# Substitutions in a minibinder against a Flavobacteriaceae DUF4440 domain-containing protein

Target sequence: MKTKPQYITILLLLTIVGSAFAQKSADLSIKTEIELAVAKEQNAFKNGDCDTVLSMMDDDITFLANGNKVPSKQVIGTFCNSMPRPFKTPLSDNIEVFPLTNTSAYTIRTLEFSKDDTTNIQELVTKIWKKTDGIWKITHLHSTAKKMNAN

Starting binder sequence: MKEKEEAKAKFIEKFLEEMLEFLEKFIEEKRKDYEGESPEEFKEAVSKLIKQMLQSLEVAMDMFDYYYEE

Modelled complex:
């Protein structure tokens, strides 16, 4: 008894639907992994665990800050070690996660800090994340800041 | 206010101490390169690093103001 064409069509549709669920599930898994990596890095930085912060960055990380190229991740470590704690609590702190592949993503963090009674500072931070040997690390960091009118 | 300015001065001092150590290590590593760069290439590499370090200090002083809890 030969297979009817309608069974091939039904099997094809089930394969298409299954592939869509697998891709959505994989995207949610990557987003969750990045969210955990972000939390780990942010908590380490806030608490002065600068060894952890640096361990989450590629040795050849590229870093741009307000139109300047920062020369190495050593400078990031120096800032982390030199900065007193606790940090100022931001007025707002939002992060968006954008998976690209199973091993790459970027994040955009939007921070707003009070500077004084008339001025706030908005910082926008883009990080590019790459998974190497099962570990998510930052490969590129770009930070800009601008003054905002406080109400 | 006075507390913030004192804390910022200590931050700058500590930042500069570590940057000077980094510069010293960079210079030492460049001197160890036996087949290395011409005197002009050495001067350019060191000058570029110093410029980038000064720009990094300026950025760091701004970021201090963002994150410092009064």
């Amino acid at each position: 008894m030969k297979t009817k064409p309608q069974y091939i069509t039904i099997l094809l549709l089930l394969t298409i639907v299954g592939s869509a669920f697998a891709q959505k599930s994989a995207d949610l898994s990557i987003k969750t992994e990045i969210e955990l990596a972000v939390a780990k890095e942010q908590n380490a930085f806030k608490n002065g665990d600068c060894d952890t912060v640096l361990s989450m960055m590629d040795d050849d990380i590229t870093f741009l800050a307000n139109g300047n190229k920062v020369p190495s991740k050593q400078v990031i470590g120096t800032f982390c070690n030199s900065m007193p704690r606790p940090f100022k609590t931001p007025l707002s702190d939002n992060i968006e996660v954008f998976p690209l592949t199973n091993t790459s993503a970027y994040t955009i963090r939007t921070l707003e800090f009070s500077k004084d009674d008339t001025t706030n500072i908005q910082e926008l931070v883009t990080k590019i994340w790459k998974k190497t040997d099962g570990i998510w690390k930052i490969t590129h960091l770009h930070s800009t800041a601008k003054k905002m009118n406080a109400n | 206010m006075k507390e913030k300015e004192e804390a910022k001065a200590k931050f700058i001092e500590k930042f500069l101490e570590e940057m000077l150590e980094f510069l010293e290590k960079f210079i030492e590593e460049k001197r160890k390169d036996y087949e290395g760069e011409s005197p002009e290439e050495f001067k350019e590499a060191v000058s570029k690093l110093i410029k980038q370090m000064l720009q990094s200090l300026e950025v760091a002083m701004d970021m201090f103001d963002y994150y410092y809890e009064e």

All structures and binding outcomes described here were computed, not measured.

## F11W

With F11W, the binder was predicted to grip the target far worse. Phe11, in the binder's first helix, had rested against target Phe79, Ser82 and Met83. Tryptophan formed a hydrogen bond to Ser82 but lost both hydrophobic partners, suggesting that its larger ring fitted poorly. The starting design remained the template, the best design so far and the basis for the next candidate.

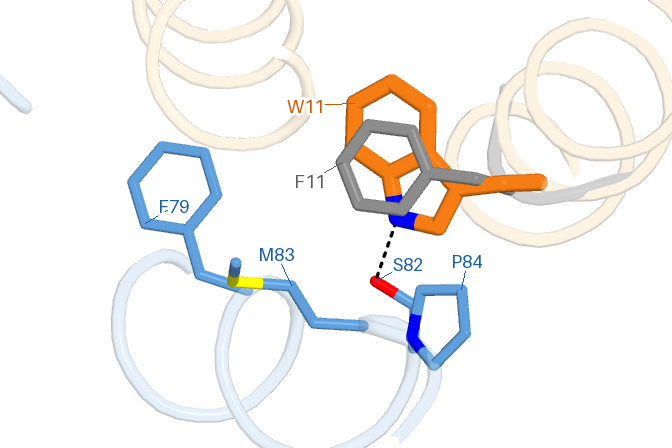
F11W beside target Phe79, Ser82, Met83 and Pro84, with the old side chain in gray, the new one in orange and target residues in blue. Only one of the repeated predictions is pictured each time, with dashes for its possible hydrogen bonds; a bond that most other predictions lack is treated as absent in the text.

## Q52E/F64P

Where Q52E/F64P was made, predicted affinity fell sharply. In the binder's second helix, Gln52 had touched target Pro71, while Phe64 had covered target Met83 and Pro84. The candidate could not be placed reliably and was dropped. Proline removes the aromatic ring and tends to break helices, but the new charge at position 52 could also have contributed.

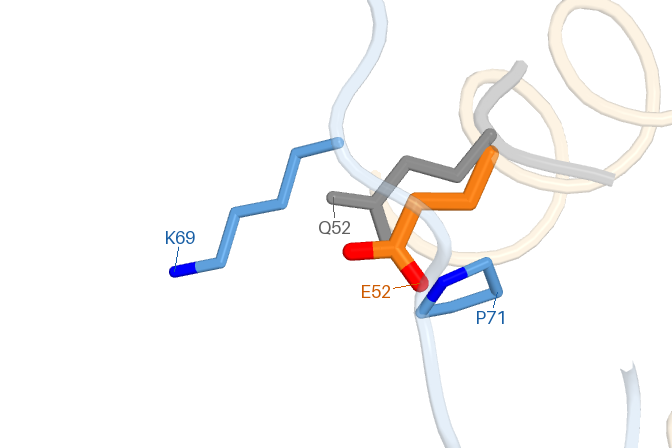
Q52E near target Lys69 and Pro71, with the candidate laid onto the earlier design's pose.

## Y68R

Y68R was predicted to be strongly destabilizing for binding. Tyr68, in the loop after the binder's second helix, had lain against target Pro84. Aromatic rings stack well on proline, and a flexible, charged arginine may have been a poor replacement. With no dependable pose, this explanation remained tentative, and tyrosine was retained.

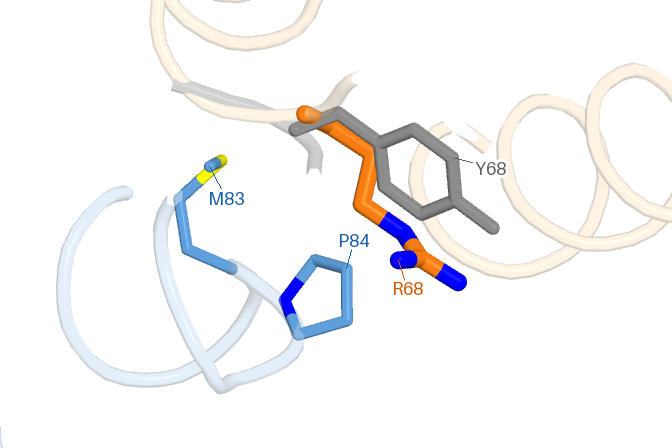
Y68R near target Met83 and Pro84.

## F64Y/Y66W

With F64Y/Y66W, the modelled grip was much weaker, and the template stood. Binder Phe64 had met target Met83 and Pro84, and binder Tyr66 had sat on target Phe113, Ile121 and Ala145. Both substitutions enlarged an aromatic side chain, so either might have crowded the interface, but the candidate's placement was too uncertain to tell.

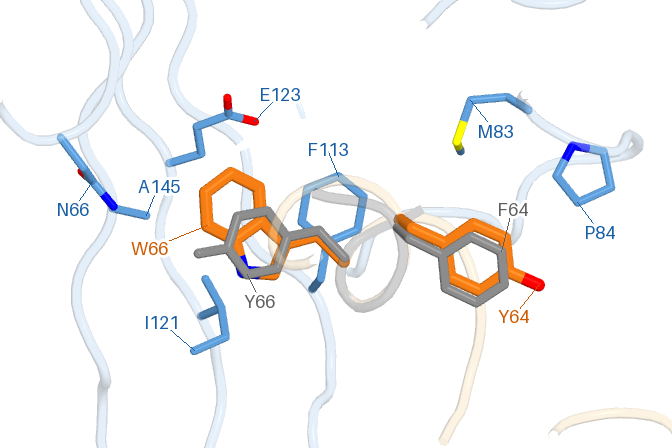
F64Y/Y66W with target Asn66, Met83, Pro84, Phe113, Ile121, Glu123 and Ala145.

## F11H

Where F11H was made, computed affinity dropped steeply, so phenylalanine stayed. Histidine hydrogen-bonded to the side chain and backbone of target Ser82 and still touched Met83, but no longer reached Phe79. Binder Phe64 also lost target Met83. As with tryptophan, polar bonding to Ser82 apparently could not replace the fit of a nonpolar ring against Phe79.

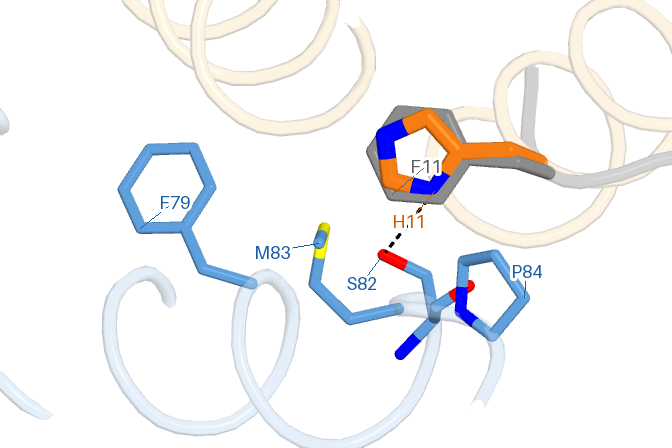
F11H beside target Phe79, Ser82, Met83 and Pro84.

## Y67F

Y67F was predicted to destabilize binding and was not kept. Tyr67, at the end of the binder's second helix, had contacted target Phe87 and Phe113 and hydrogen-bonded to Glu123. Phenylalanine preserved the Phe87 contact and a backbone bond to target Lys88, but exchanged Phe113 and Glu123 for Phe45, Phe79 and Met83. The tyrosine hydroxyl probably anchored the ring in a way that extra hydrophobic contact could not.

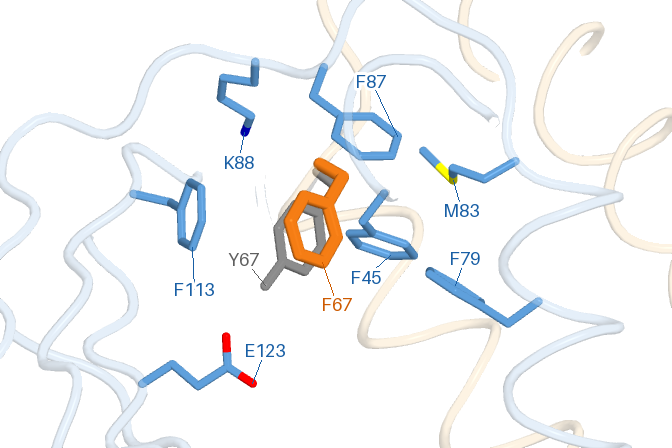
Y67F among target Phe45, Phe79, Met83, Phe87, Lys88, Phe113 and Glu123.

## K14R/L49R

With K14R/L49R, the binder was expected to grip about as well as before. In the first helix, Arg14 still touched target Ser82 but lacked lysine's hydrogen bond to the Asn81 backbone. In the second, Arg49 met target Pro71 as leucine had, plausibly through its aliphatic stem. Binder Asp65 also lost its backbone bond to target Lys88. Neither bond seemed essential, and the template was unchanged.

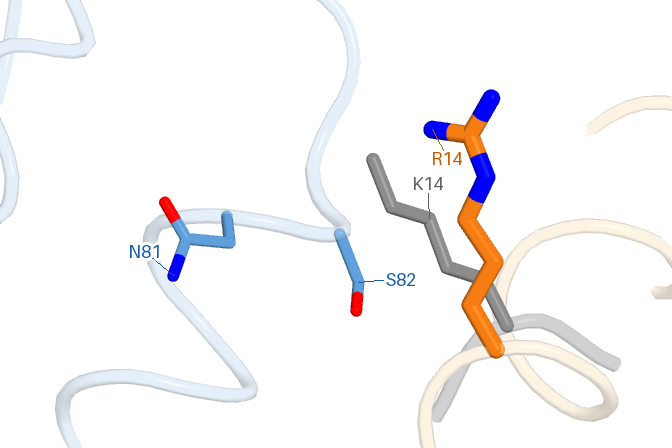
K14R near target Asn81 and Ser82.

## E18S/Y67N

Where E18S/Y67N was made, predicted affinity declined, and the pair was set aside. Ser18, in the binder's first helix, reproduced glutamate's contact and hydrogen bond with target Thr78. Asn67 kept target Phe87 and the Lys88 backbone bond but lost Phe113 and Glu123. Y67F had lost the same partners, making position 67 the likelier cause, although E18S was not tested alone.

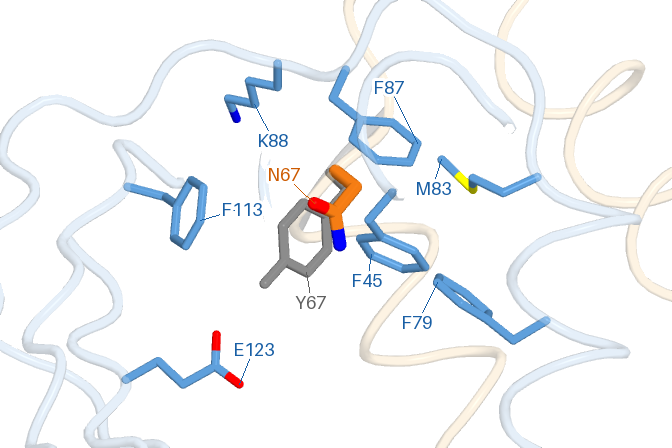
Y67N among target Phe45, Phe79, Met83, Phe87, Lys88, Phe113 and Glu123.

## F64Y

F64Y alone was predicted to be severely destabilizing for binding and was discarded. It added only a hydroxyl to the ring lying against target Met83 and Pro84, yet no reliable pose emerged. The site may have lacked room or a partner for that polar group. This substitution was therefore enough to account for the F64Y/Y66W result, leaving the effect of Y66W unknown.

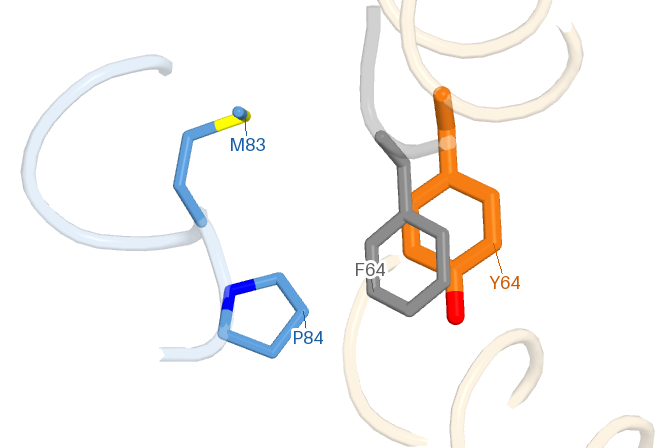
F64Y near target Met83 and Pro84.

## F64N/D65E

With F64N/D65E, the predicted grip was far poorer, and neither substitution was kept. Asparagine removed the ring that had covered target Met83 and Pro84. Binder Asp65 had bonded to target Lys88 through the backbone, which glutamate could in principle also do. The pose was again uncertain, but the earlier results pointed toward position 64.

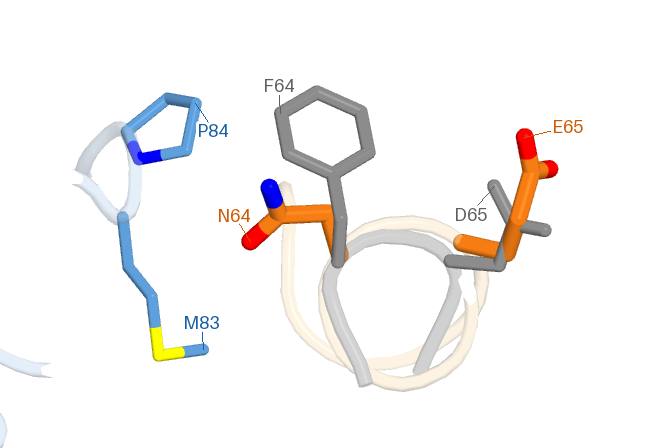
F64N/D65E near target Met83 and Pro84.

## M53L

Where M53L was made, predicted affinity climbed, and this candidate became the template. Met53, in the binder's second helix, had made no consistent target contact, whereas leucine reached Pro71. Binder Phe22 also gained target Ser72 and binder Tyr67 gained target Phe45, although the Asp65 bond to target Lys88 disappeared. The branched, less flexible leucine may have seated the helix more snugly.

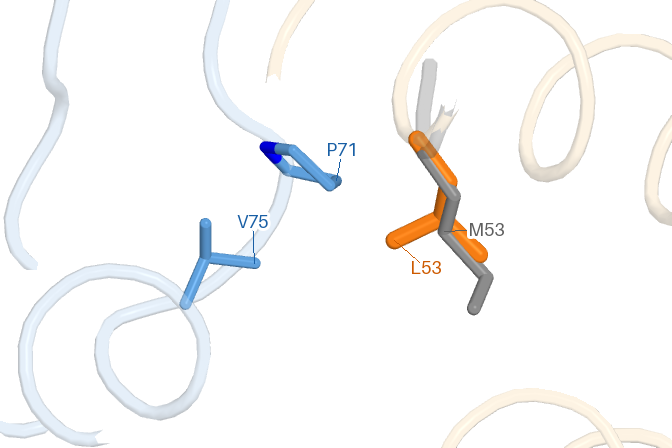
M53L near target Pro71 and Val75.

## K4R/Y66R

K4R/Y66R was predicted to weaken binding, so the M53L template stood. Binder position 4 had no lasting target contact with either side chain. Arg66 kept target Phe113 and Ile121 and formed a salt bridge with Glu123, but lost Ala145. Binder Tyr67 also left target Phe45. Position 66 was the likelier cause, perhaps because a flat ring covered this largely hydrophobic surface better.

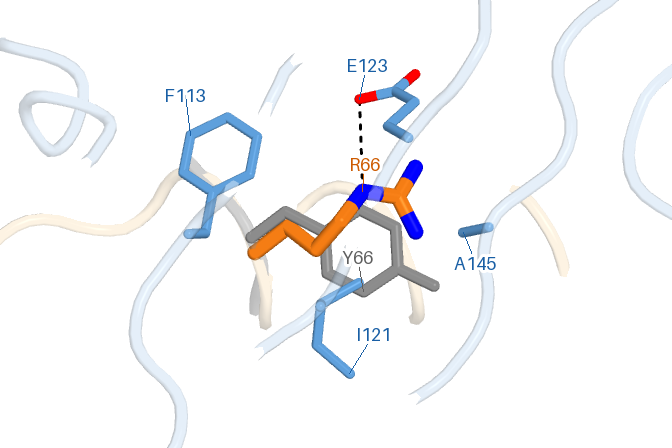
Y66R beside target Phe113, Ile121, Glu123 and Ala145.

## F22T

With F22T, the binder was modelled as holding the target less well, and phenylalanine was retained. Phe22, in the first helix, had spanned target Ser72 and Gln74. Threonine offered only a hydrogen bond to Gln74, and nearby binder Met19 lost target Val75 and Thr78. The small polar side chain probably covered too little surface.

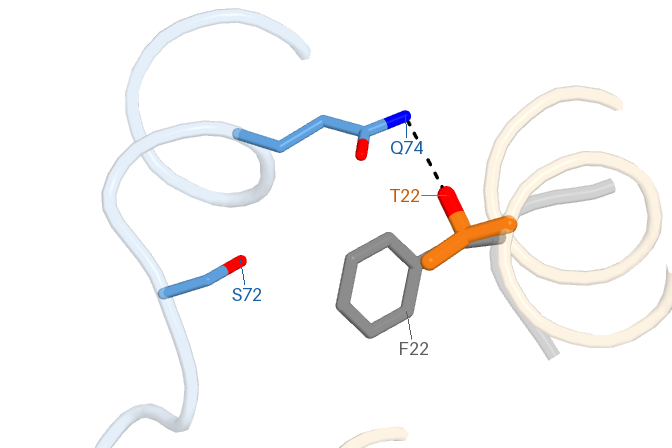
F22T near target Ser72 and Gln74.

## V59Y

Where V59Y was made, computed affinity was preserved, and the template stayed the same. Val59, in the binder's second helix, had touched target Ala65. Tyrosine extended to target Phe63 and Ser143 as well, hydrogen-bonding to the latter. Binder Met19 meanwhile lost target Val75 and Thr78, and other contacts shifted, so gains and losses may have cancelled.

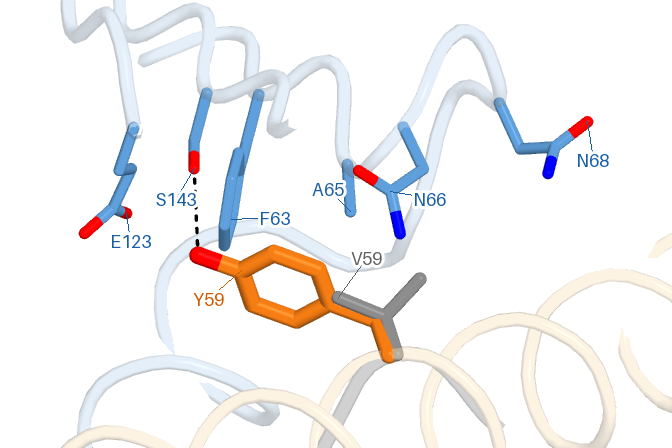
V59Y among target Phe63, Ala65, Asn66, Asn68, Glu123 and Ser143.

## L49I/V59H

L49I/V59H was predicted to be neutral for binding and was not carried forward. Binder Ile49 only grazed target Pro71, which leucine had contacted more fully, while binder His59 took over valine's contact with target Ala65. Both positions appeared tolerant of different shapes.

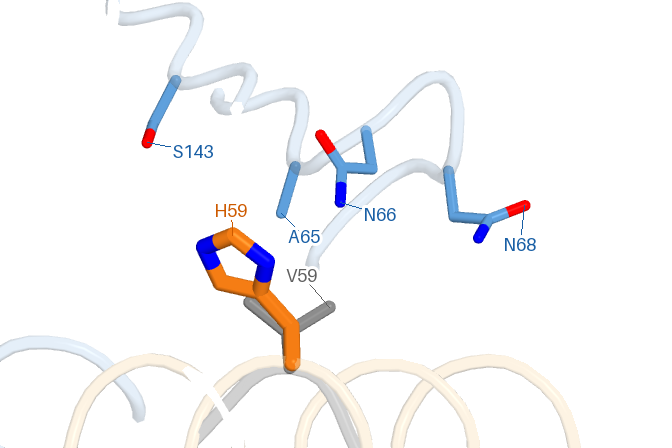
V59H near target Ala65, Asn66, Asn68 and Ser143.

## L49Y/V59N

With L49Y/V59N, the predicted grip improved, and this candidate became the template. Binder Tyr49 replaced leucine against target Pro71, a suitable partner for an aromatic ring. Binder Asn59 kept the contact with target Ala65 and added a hydrogen bond to its backbone. Target Val75 now met binder Phe15 and Phe22 instead of Met19. Since neither substitution was tested alone, the gain could be credited only to the pair.

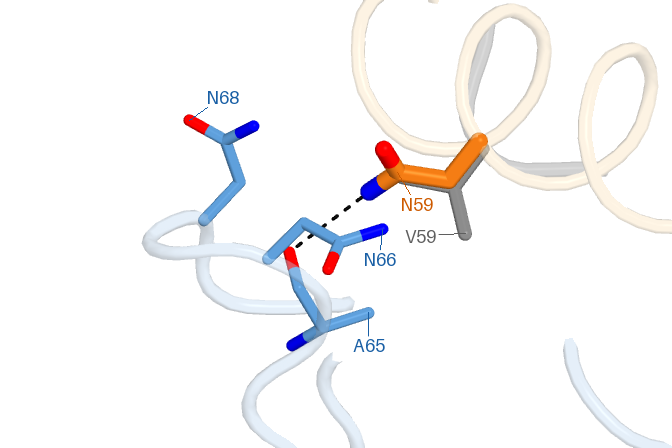
V59N near target Ala65, Asn66 and Asn68.

## F22T/Y66R

Where F22T/Y66R was made, expected affinity slipped, and both aromatic residues stayed. Binder Phe22 had contacted target Gln74 and Val75, whereas threonine merely brushed Ser72 and Gln74. Binder Arg66 again formed a salt bridge with target Glu123 and lost Ala145. F22T alone had already lowered predicted binding, so the share due to Y66R remained unclear.

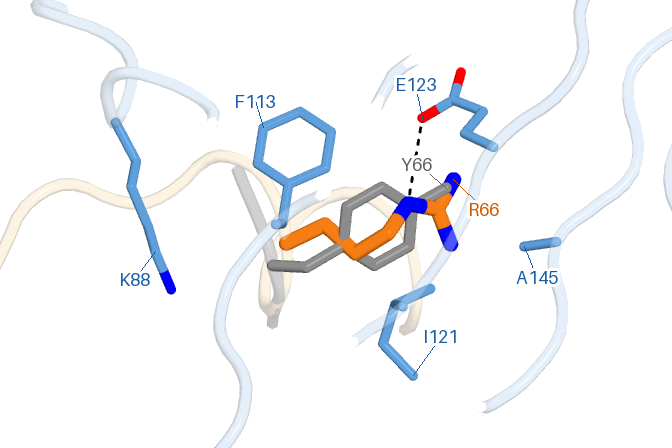
Y66R beside target Lys88, Phe113, Ile121, Glu123 and Ala145.

## A60N

A60N was predicted to leave binding about the same and was not adopted. Asparagine, in the binder's second helix, touched target Phe79 as alanine had, while binder Phe15 lost that contact. Binder Asn59 left target Ala65 and hydrogen-bonded to target Asn66 instead, suggesting that its particular partner was not critical.

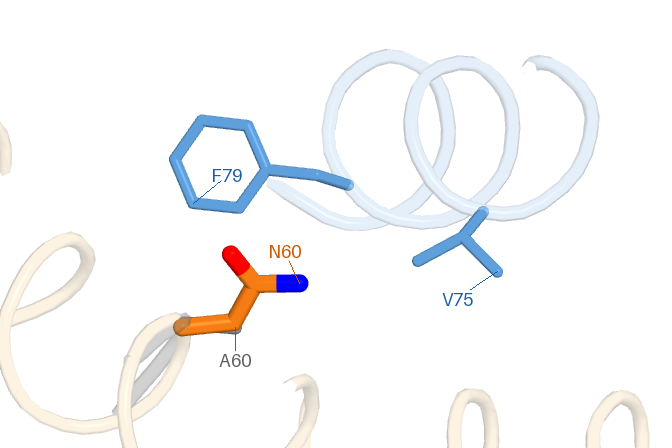
A60N near target Val75 and Phe79.

## The L49Y/M53L/V59N design

The best design overall carried L49Y/M53L/V59N. It was predicted to bind far better than the starting design, with a confidently modelled interface.

Final binder sequence: MKEKEEAKAKFIEKFLEEMLEFLEKFIEEKRKDYEGESPEEFKEAVSKYIKQLLQSLENAMDMFDYYYEE

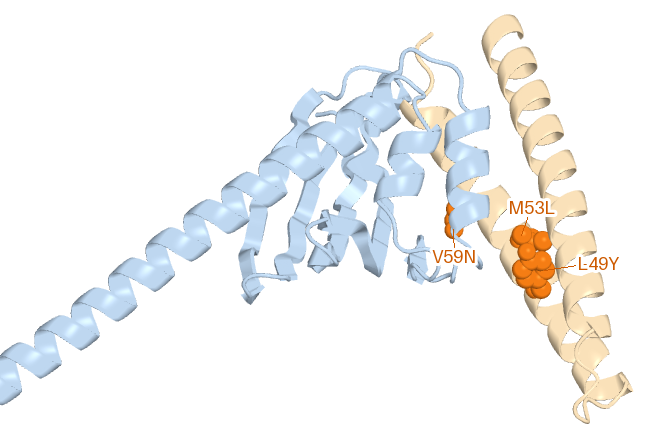
The whole final complex, with the target in pale blue, the binder in pale orange and the side chains that differ from the start as orange spheres.

## What the target wants from a binder

The predictions favored an interface carried by aromatic side chains. Binder positions 11 and 64 needed phenylalanine, against target Phe79, Ser82 and Met83 and against target Met83 and Pro84, respectively. Position 22 preferred a large hydrophobic ring beside target Gln74 and Val75. Tyrosine was favored at 67, where its hydroxyl reached target Glu123, and at 68, against target Pro84. It probably also suited 66, over target Phe113, Ile121 and Ala145, although that position was never changed alone.

The predicted gains came from the second helix: leucine at 53 against target Pro71, and the combination of tyrosine at 49, also against Pro71, with asparagine at 59 beside the target Ala65 backbone. Binder positions 14, 49, 59 and 60 tolerated variation.

The predictions argued against replacing the core rings, even conservatively, and against trading their hydrophobic contact for a new hydrogen bond or salt bridge. Polar groups were best placed where they added to the existing packing.